Student: The target is the copper ion binding protein from Haloactinopolyspora alba.
Target sequence: MTQIPPGRMLALYDDPASCERAAAADHHRVSQERRDMTTTDYSVKGMTCSHCADAVTGEISRIDGVSAVDVDVDSGRVSVTSTAPLDNAAVAAAVDEAGYELQS
Starting binder: SIVMRIFNFAREQVRKKSEKEAKKALKKFWLKNVGVKGFKSEKDFNAVMDHLVKLMRKSPRKMMKFLRWVIYKILN

Tutor: One caution: the structures are modelled, and every change in binding here is read from a structure prediction model's own score for the interface, not measured at the bench.

Student: The first step is D44N/L55H/K62Y/K65R. On the binder's helix 3, Asp44 hydrogen-bonds to the backbone of target Ser50, and Leu55 just grazes target Gly99. On helix 4, Lys62 lies against target Glu97, forms a salt bridge with target Asp96 and hydrogen-bonds to that residue's backbone, while Lys65 forms salt bridges with target Glu59 and Glu97. What happens to binding if we go with all four?

Tutor: It gets much weaker, according to the prediction. The model can no longer place the binder with confidence, so there are no new contacts to read. Tyr62 has no positive charge to offer Asp96, which may be part of the trouble, but four mutations together can't be separated. The starting design stays the reference.

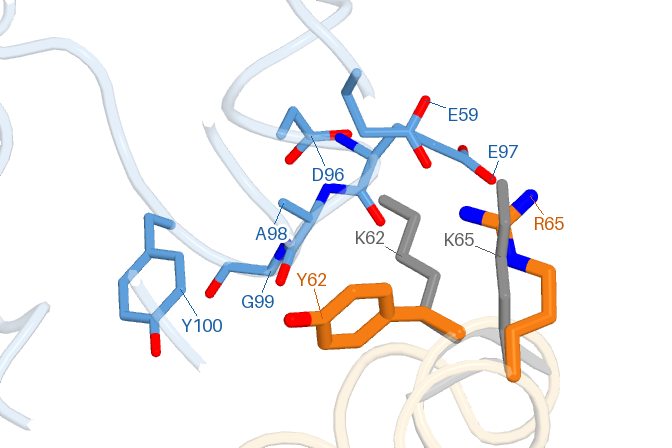
K65R and K62Y laid onto the earlier design's pose, with the old side chains in gray, the new ones in orange and target residues Glu59, Asp96, Glu97, Ala98, Gly99 and Tyr100 in blue. Throughout, dashed lines are the polar contacts of just the one model drawn; the discussion ignores those that don't recur across predictions.

Student: Next, K23R/K43S. Lys23 is on helix 2 and Lys43 on helix 3, and neither has a steady contact with the target. Does this pair damage binding?

Tutor: It doesn't; predicted binding is about the same. Arg23 and Ser43 don't touch the target either, which probably explains the small effect. The reference is unchanged, and neither mutation is carried forward from this step.

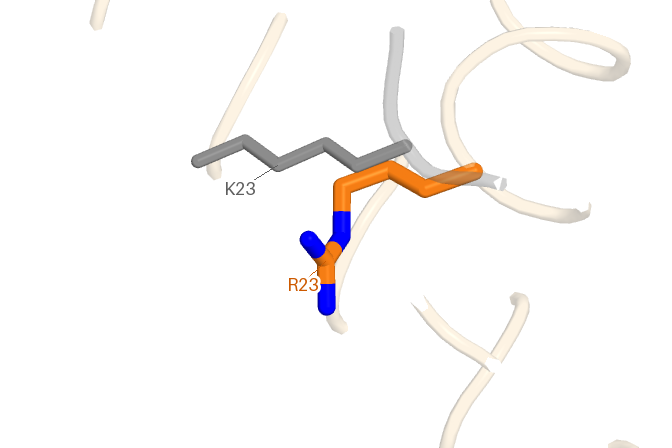
K23R, with no target residue close enough to be drawn.

Student: Now R11K/K43S/H51R/W69R. Arg11, on helix 1, and Lys43 are away from the target. The binder's His51, on helix 3, sits against target Cys52, Gly99 and Tyr100, with hydrogen bonds to Tyr100 and the backbone of Ala98. Trp69, on helix 4, rests on target Asp54. What's the verdict?

Tutor: Favourable: binding is predicted to improve, and all four mutations become part of the reference. Arg51 keeps Tyr100, by contact and hydrogen bond, and now bonds to the backbone of Gly99. Arg69 lies against target Ala55 and forms a salt bridge with Glu59. Elsewhere, the binder's Lys73 gains a salt bridge with Asp54. A basic residue at 69 probably suits this acidic surface better than Trp, though the step doesn't isolate it.

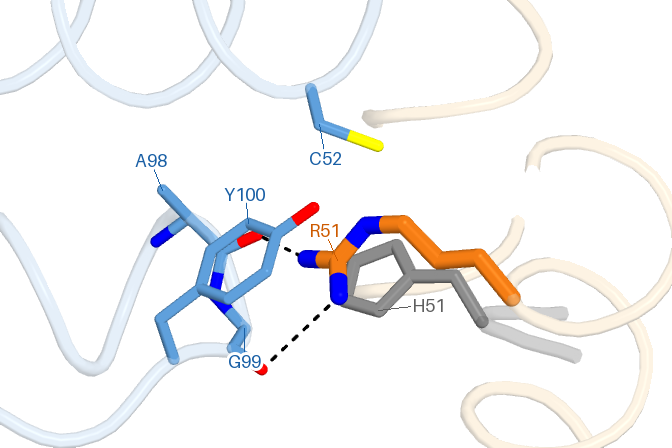
H51R, with target residues Cys52, Ala98, Gly99 and Tyr100.

Student: V48K/K65R comes next. Val48, on helix 3, nestles against target Cys49 and His51. Lys65 bridges target Glu59 and Glu97. Does the double mutant make the binder stickier to the target?

Tutor: No, far less sticky by the model's estimate, and the confident placement is lost. Lys48 puts a charge where a small greasy side chain had been, a plausible cause. K65R keeps its charge, but its share of the loss is unknown. The reference stands.

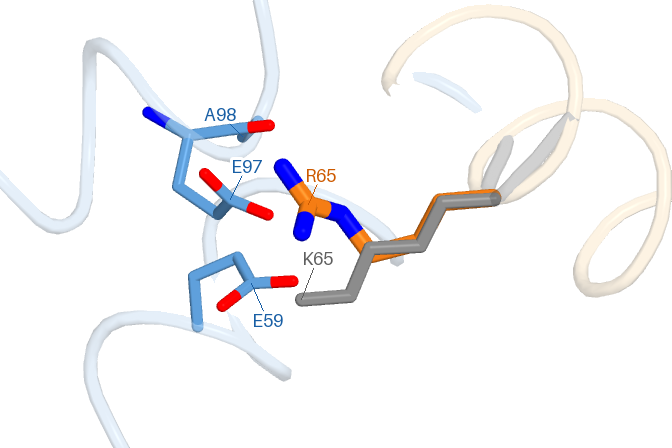
K65R laid onto the earlier design's pose, with target residues Glu59, Glu97 and Ala98.

Student: Then F39L/D44I/V48I/I74D. Phe39, in a loop, leans on target His51, which Val48 also touches along with Cys49. Asp44 contacts Cys49 and hydrogen-bonds to Ser50, both side chain and backbone. Ile74, near the end of helix 4, only skims His51. Should this combination be avoided?

Tutor: Yes, binding is predicted to drop sharply, again with no trustworthy placement. Ile44 can't replace the hydrogen bonds Asp44 makes to Ser50, so it is one suspect among four. Nothing is carried forward.

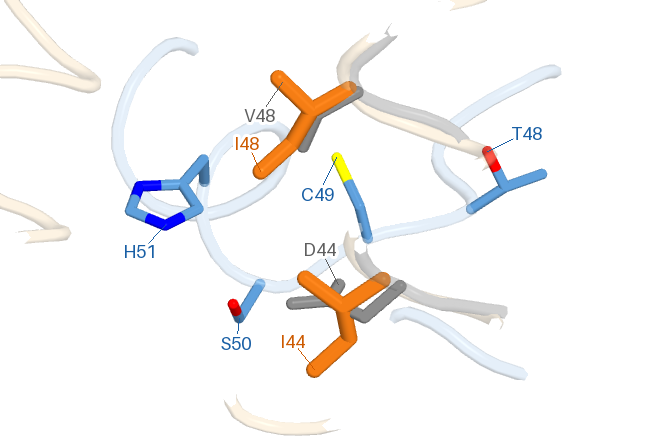
D44I and V48I laid onto the earlier design's pose, with target residues Thr48, Cys49, Ser50 and His51.

Student: What happens to binding if we go with L55E/R69M? Leu55 has its slight touch on target Gly99, and Arg69 has Ala55 and the salt bridge with Glu59.

Tutor: Binding is predicted to get weaker, plainly but without the binder losing its place. Glu55 has no steady target contact. Met69 touches target His51, Asp54 and Ala55, so it actually meets more residues, but it cannot pair with Glu59. That lost charge pairing probably matters, though L55E may contribute. The reference keeps Leu55 and Arg69.

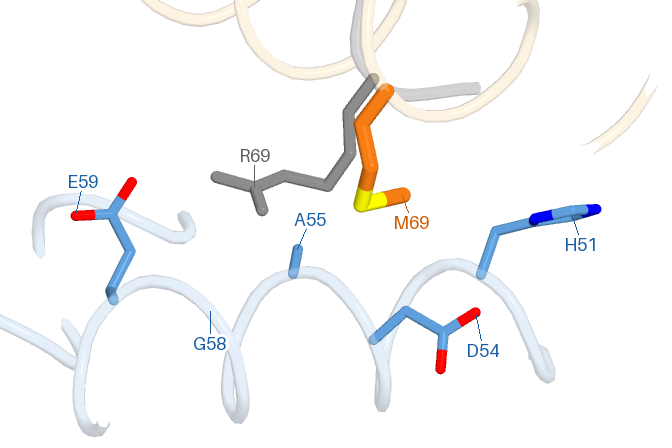
R69M, with target residues His51, Asp54, Ala55, Gly58 and Glu59.

Student: D44T/K73L now. Asp44 has its contacts with target Cys49 and Ser50; Lys73, on helix 4, lies along target His51 and pairs with Asp54. Does this damage binding to the target?

Tutor: It does; predicted binding suffers badly, and the model is unsure where the binder sits. Leu73 has no charge to pair with Asp54, a likely cost, but D44T changes at the same time. The reference remains as it was.

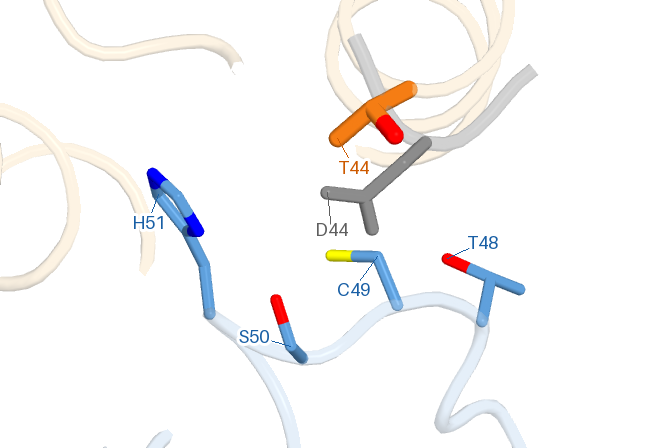
D44T, with target residues Thr48, Cys49, Ser50 and His51.

Student: What's the verdict on R51A/K62Y? Arg51 holds target Tyr100 and the backbone of Gly99, while Lys62 holds Asp96 and lies against Glu97.

Tutor: Unfavourable, with much weaker predicted binding and no reliable placement. Ala51 is probably too short to replace what Arg51 does at Tyr100. This is also the second large predicted loss that includes K62Y, though it has never been tried alone. Both mutations are dropped.

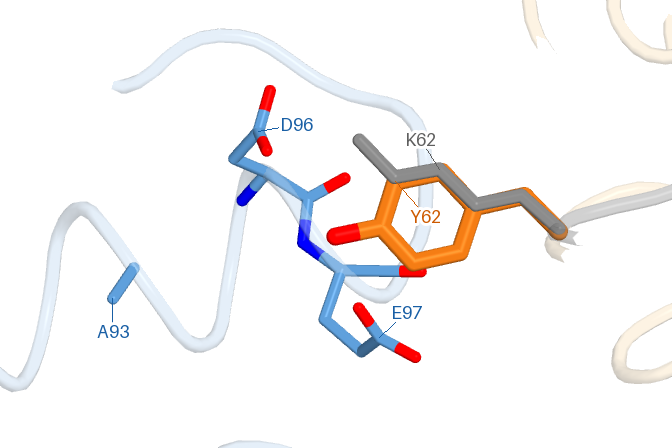
K62Y laid onto the earlier design's pose, with target residues Ala93, Asp96 and Glu97.

Student: Does D44A/K65R make the binder stickier? Asp44 still works at target Cys49 and Ser50, and Lys65 at Glu59 and Glu97.

Tutor: No, much less sticky, the model expects, and once more the placement is uncertain. Ala44 has no polar group in its side chain to bond with Ser50. Arg65 keeps the positive charge, so the contacts alone don't show whether it does harm. The reference is unchanged.

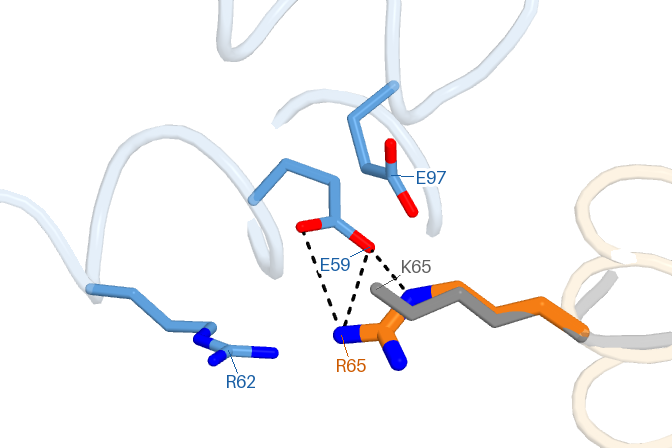
K65R, with target residues Glu59, Arg62 and Glu97.

Student: Should K65N/K73E be avoided? Lys65 pairs with target Glu59 and Glu97, and Lys73 with Asp54.

Tutor: Yes, binding is predicted to drop a long way, and the binder loses its confident position. Asn65 is neutral, and Glu73 sets a negative charge near the negative Asp54, so both changes probably work against this acidic surface. The reference keeps its two lysines.

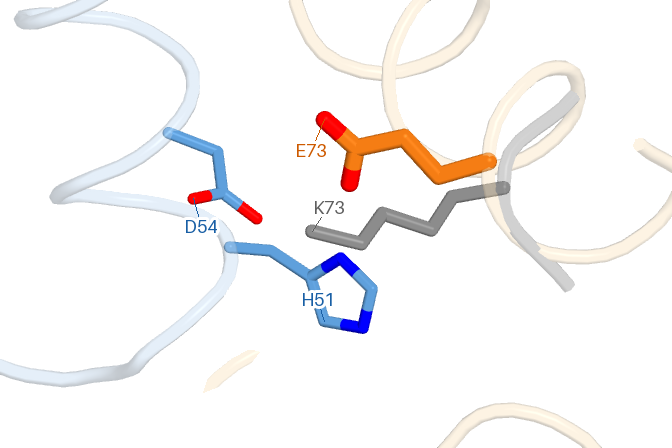
K73E, with target residues His51 and Asp54.

Student: What happens to binding with D44F/V48K/K62R/K65R? Asp44 meets target Cys49 and Ser50, Val48 meets Cys49 and His51, Lys62 meets Asp96 and Glu97, and Lys65 meets Glu59 and Glu97.

Tutor: It is predicted to weaken greatly, with no dependable placement. The arginines preserve the charge at 62 and 65, whereas Phe44 and Lys48 change the chemistry outright, so the latter two look more suspect. That is only an inference from a group of four. None is kept.

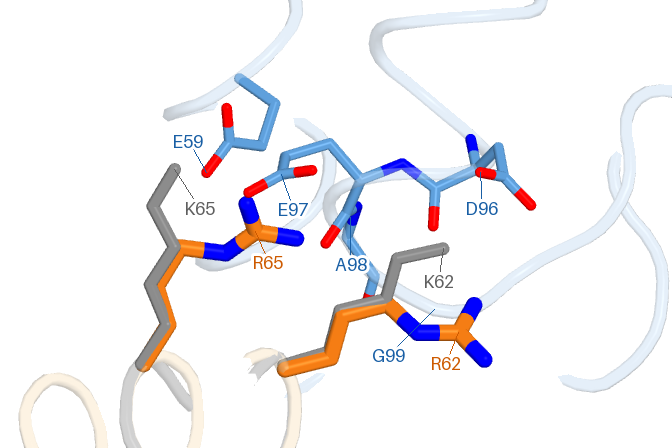
K65R and K62R laid onto the earlier design's pose, with target residues Glu59, Asp96, Glu97, Ala98 and Gly99.

Student: Next is D44L/A47S/K65M/F66Y. Asp44 and Lys65 have the same contacts as before. Ala47, on helix 3, rests on target Thr48, and Phe66, on helix 4, covers target His51, Cys52 and Ala55. Does this damage binding?

Tutor: It does; the model predicts a large loss and can't settle the binder's position. Met65 gives up the charge that pairs with Glu59 and Glu97, a likely contributor. The effects of A47S and F66Y can't be told apart from the rest. The reference stays put.

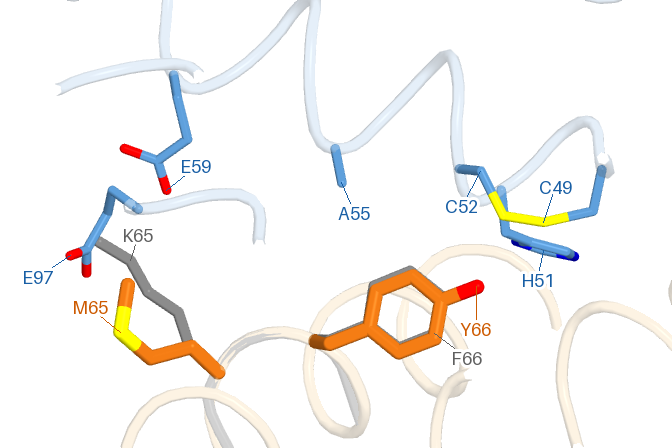
F66Y and K65M laid onto the earlier design's pose, with target residues Cys49, His51, Cys52, Ala55, Glu59 and Glu97.

Student: What's the verdict on V3T/R51Q? Val3, on helix 1, is clear of the target. Arg51 touches target Tyr100 and hydrogen-bonds to it and to the backbone of Gly99.

Tutor: Favourable: binding is predicted to improve, so Thr3 and Gln51 join the reference. Gln51 keeps the Gly99 bond and the contact with Tyr100 but loses the hydrogen bond to Tyr100. Around it, Ala47 now reaches target Cys49 and Phe66 reaches Tyr100, while Phe66 leaves His51 and Cys52, and Val48 leaves Cys49. With contacts both won and lost, they don't clearly explain the gain.

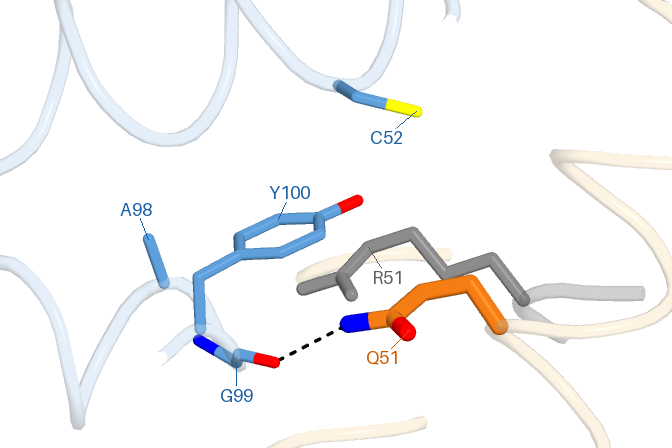
R51Q, with target residues Cys52, Ala98, Gly99 and Tyr100.

Student: Does G38S/K65E/K73R/I74L make the binder stickier? Gly38, in a loop, uses its backbone to hydrogen-bond to target His51. Lys65 pairs with Glu59 and Glu97, Lys73 pairs with Asp54, and Ile74 brushes His51.

Tutor: No, far less sticky in the prediction, and its placement is no longer reliable. Glu65 would face two target glutamates, like charge against like, which is probably unfavourable. The other three can't be judged from this step. All four are discarded.

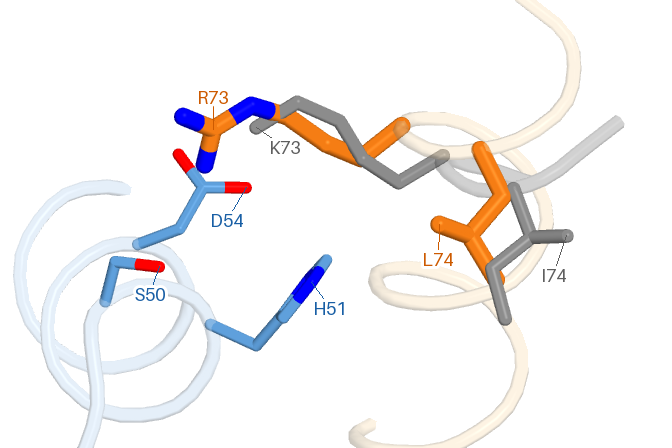
K73R and I74L, with target residues Ser50, His51 and Asp54.

Student: Should A47R/F66L be avoided? Ala47 now sits against target Cys49, and Phe66 against Ala55 and Tyr100.

Tutor: Yes, predicted binding drops heavily, although contacts can still be read this time. Arg47 shifts to Thr48, and Val48 regains Cys49. Leu66 only lightly meets His51 and Ala55 and loses Tyr100. Leu is smaller than Phe and not aromatic, which may explain the thinner contact, but A47R may share the blame. The reference keeps Ala47 and Phe66.

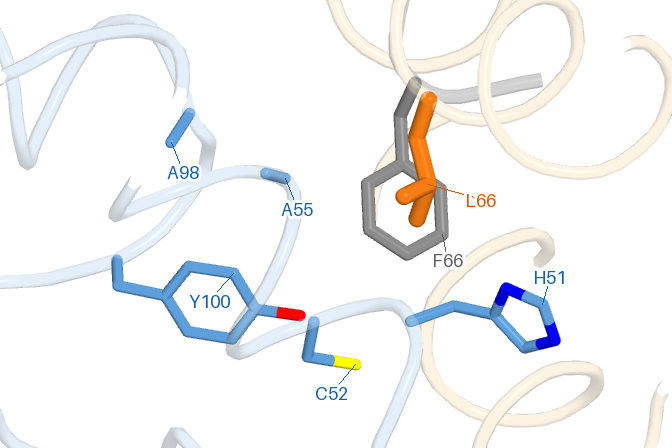
F66L, with target residues His51, Cys52, Ala55, Ala98 and Tyr100.

Student: What happens to binding if we go with K40E/K62R? Lys40, in a loop, has no steady target contact; Lys62 pairs with target Asp96 and lies against Glu97.

Tutor: It improves, the model predicts, and both mutations enter the reference. Arg62 keeps those contacts and adds a hydrogen bond to the backbone of Asp96. Glu40 makes only a faint contact with Ser50, and Gln51 gains a bond to the backbone of Ala98. Arg62 probably helps by holding Asp96 more fully, but a contribution from K40E isn't ruled out.

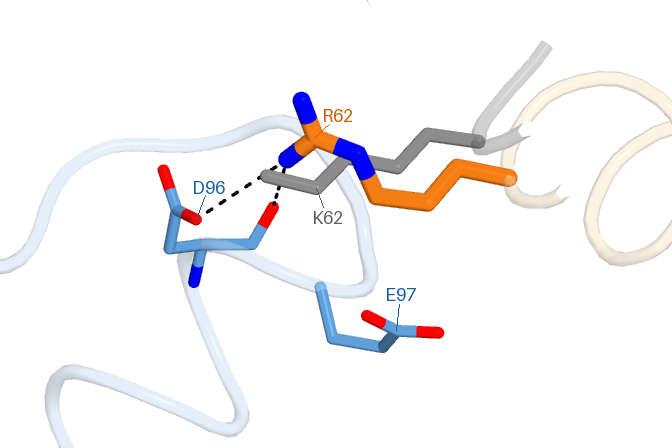
K62R, with target residues Asp96 and Glu97.

Student: So which design comes out on top?

Tutor: This one, carrying V3T, R11K, K40E, K43S, H51Q, K62R and W69R relative to the start, and predicted to bind far better than it.
Final design: SITMRIFNFAKEQVRKKSEKEAKKALKKFWLKNVGVKGFESESDFNAVMDQLVKLMRKSPRRMMKFLRRVIYKILN

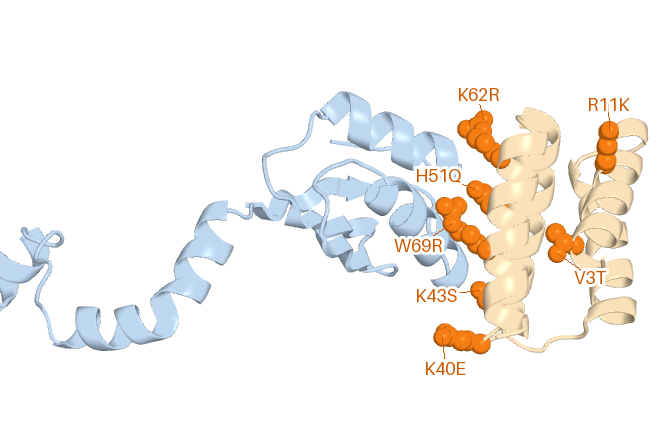
The whole final complex, target in pale blue and binder in pale orange, with the side chains that differ from the start as orange spheres.

Student: What does this target want from a binder?

Tutor: Above all, the predictions favor positive charge along helix 4, facing the target's Asp54, Glu59, Asp96 and Glu97. Arg61, never varied, pairs with Glu97. Position 62 wants a basic residue: Arg appears in the final design, while Tyr appears in two large predicted losses. Arg69 pairs with Glu59, and Met there goes with weaker predicted binding. Lys65 and Lys73 look best left alone. Every replacement tried, even Arg, comes with a large predicted loss, though always alongside other mutations.

Helix 3 needs a different mix. Gln51 suits Tyr100 and the backbones of Ala98 and Gly99, where Ala probably falls short. Asp44 is worth keeping, since all six substitutes sit in combinations predicted to do far worse. Small Ala47 and Val48 fit near Cys49 and His51. On helix 4, Phe66 covers Ala55, and Val70, also never varied, joins the loop's Phe39 against His51.

What the predictions advise against is acidic side chains facing the target's acids, and probably Lys at 48. Positions away from the target, such as 23 and 43, appear tolerant. Most of these mutations were tested in groups, so single changes would be the way to settle which ones matter.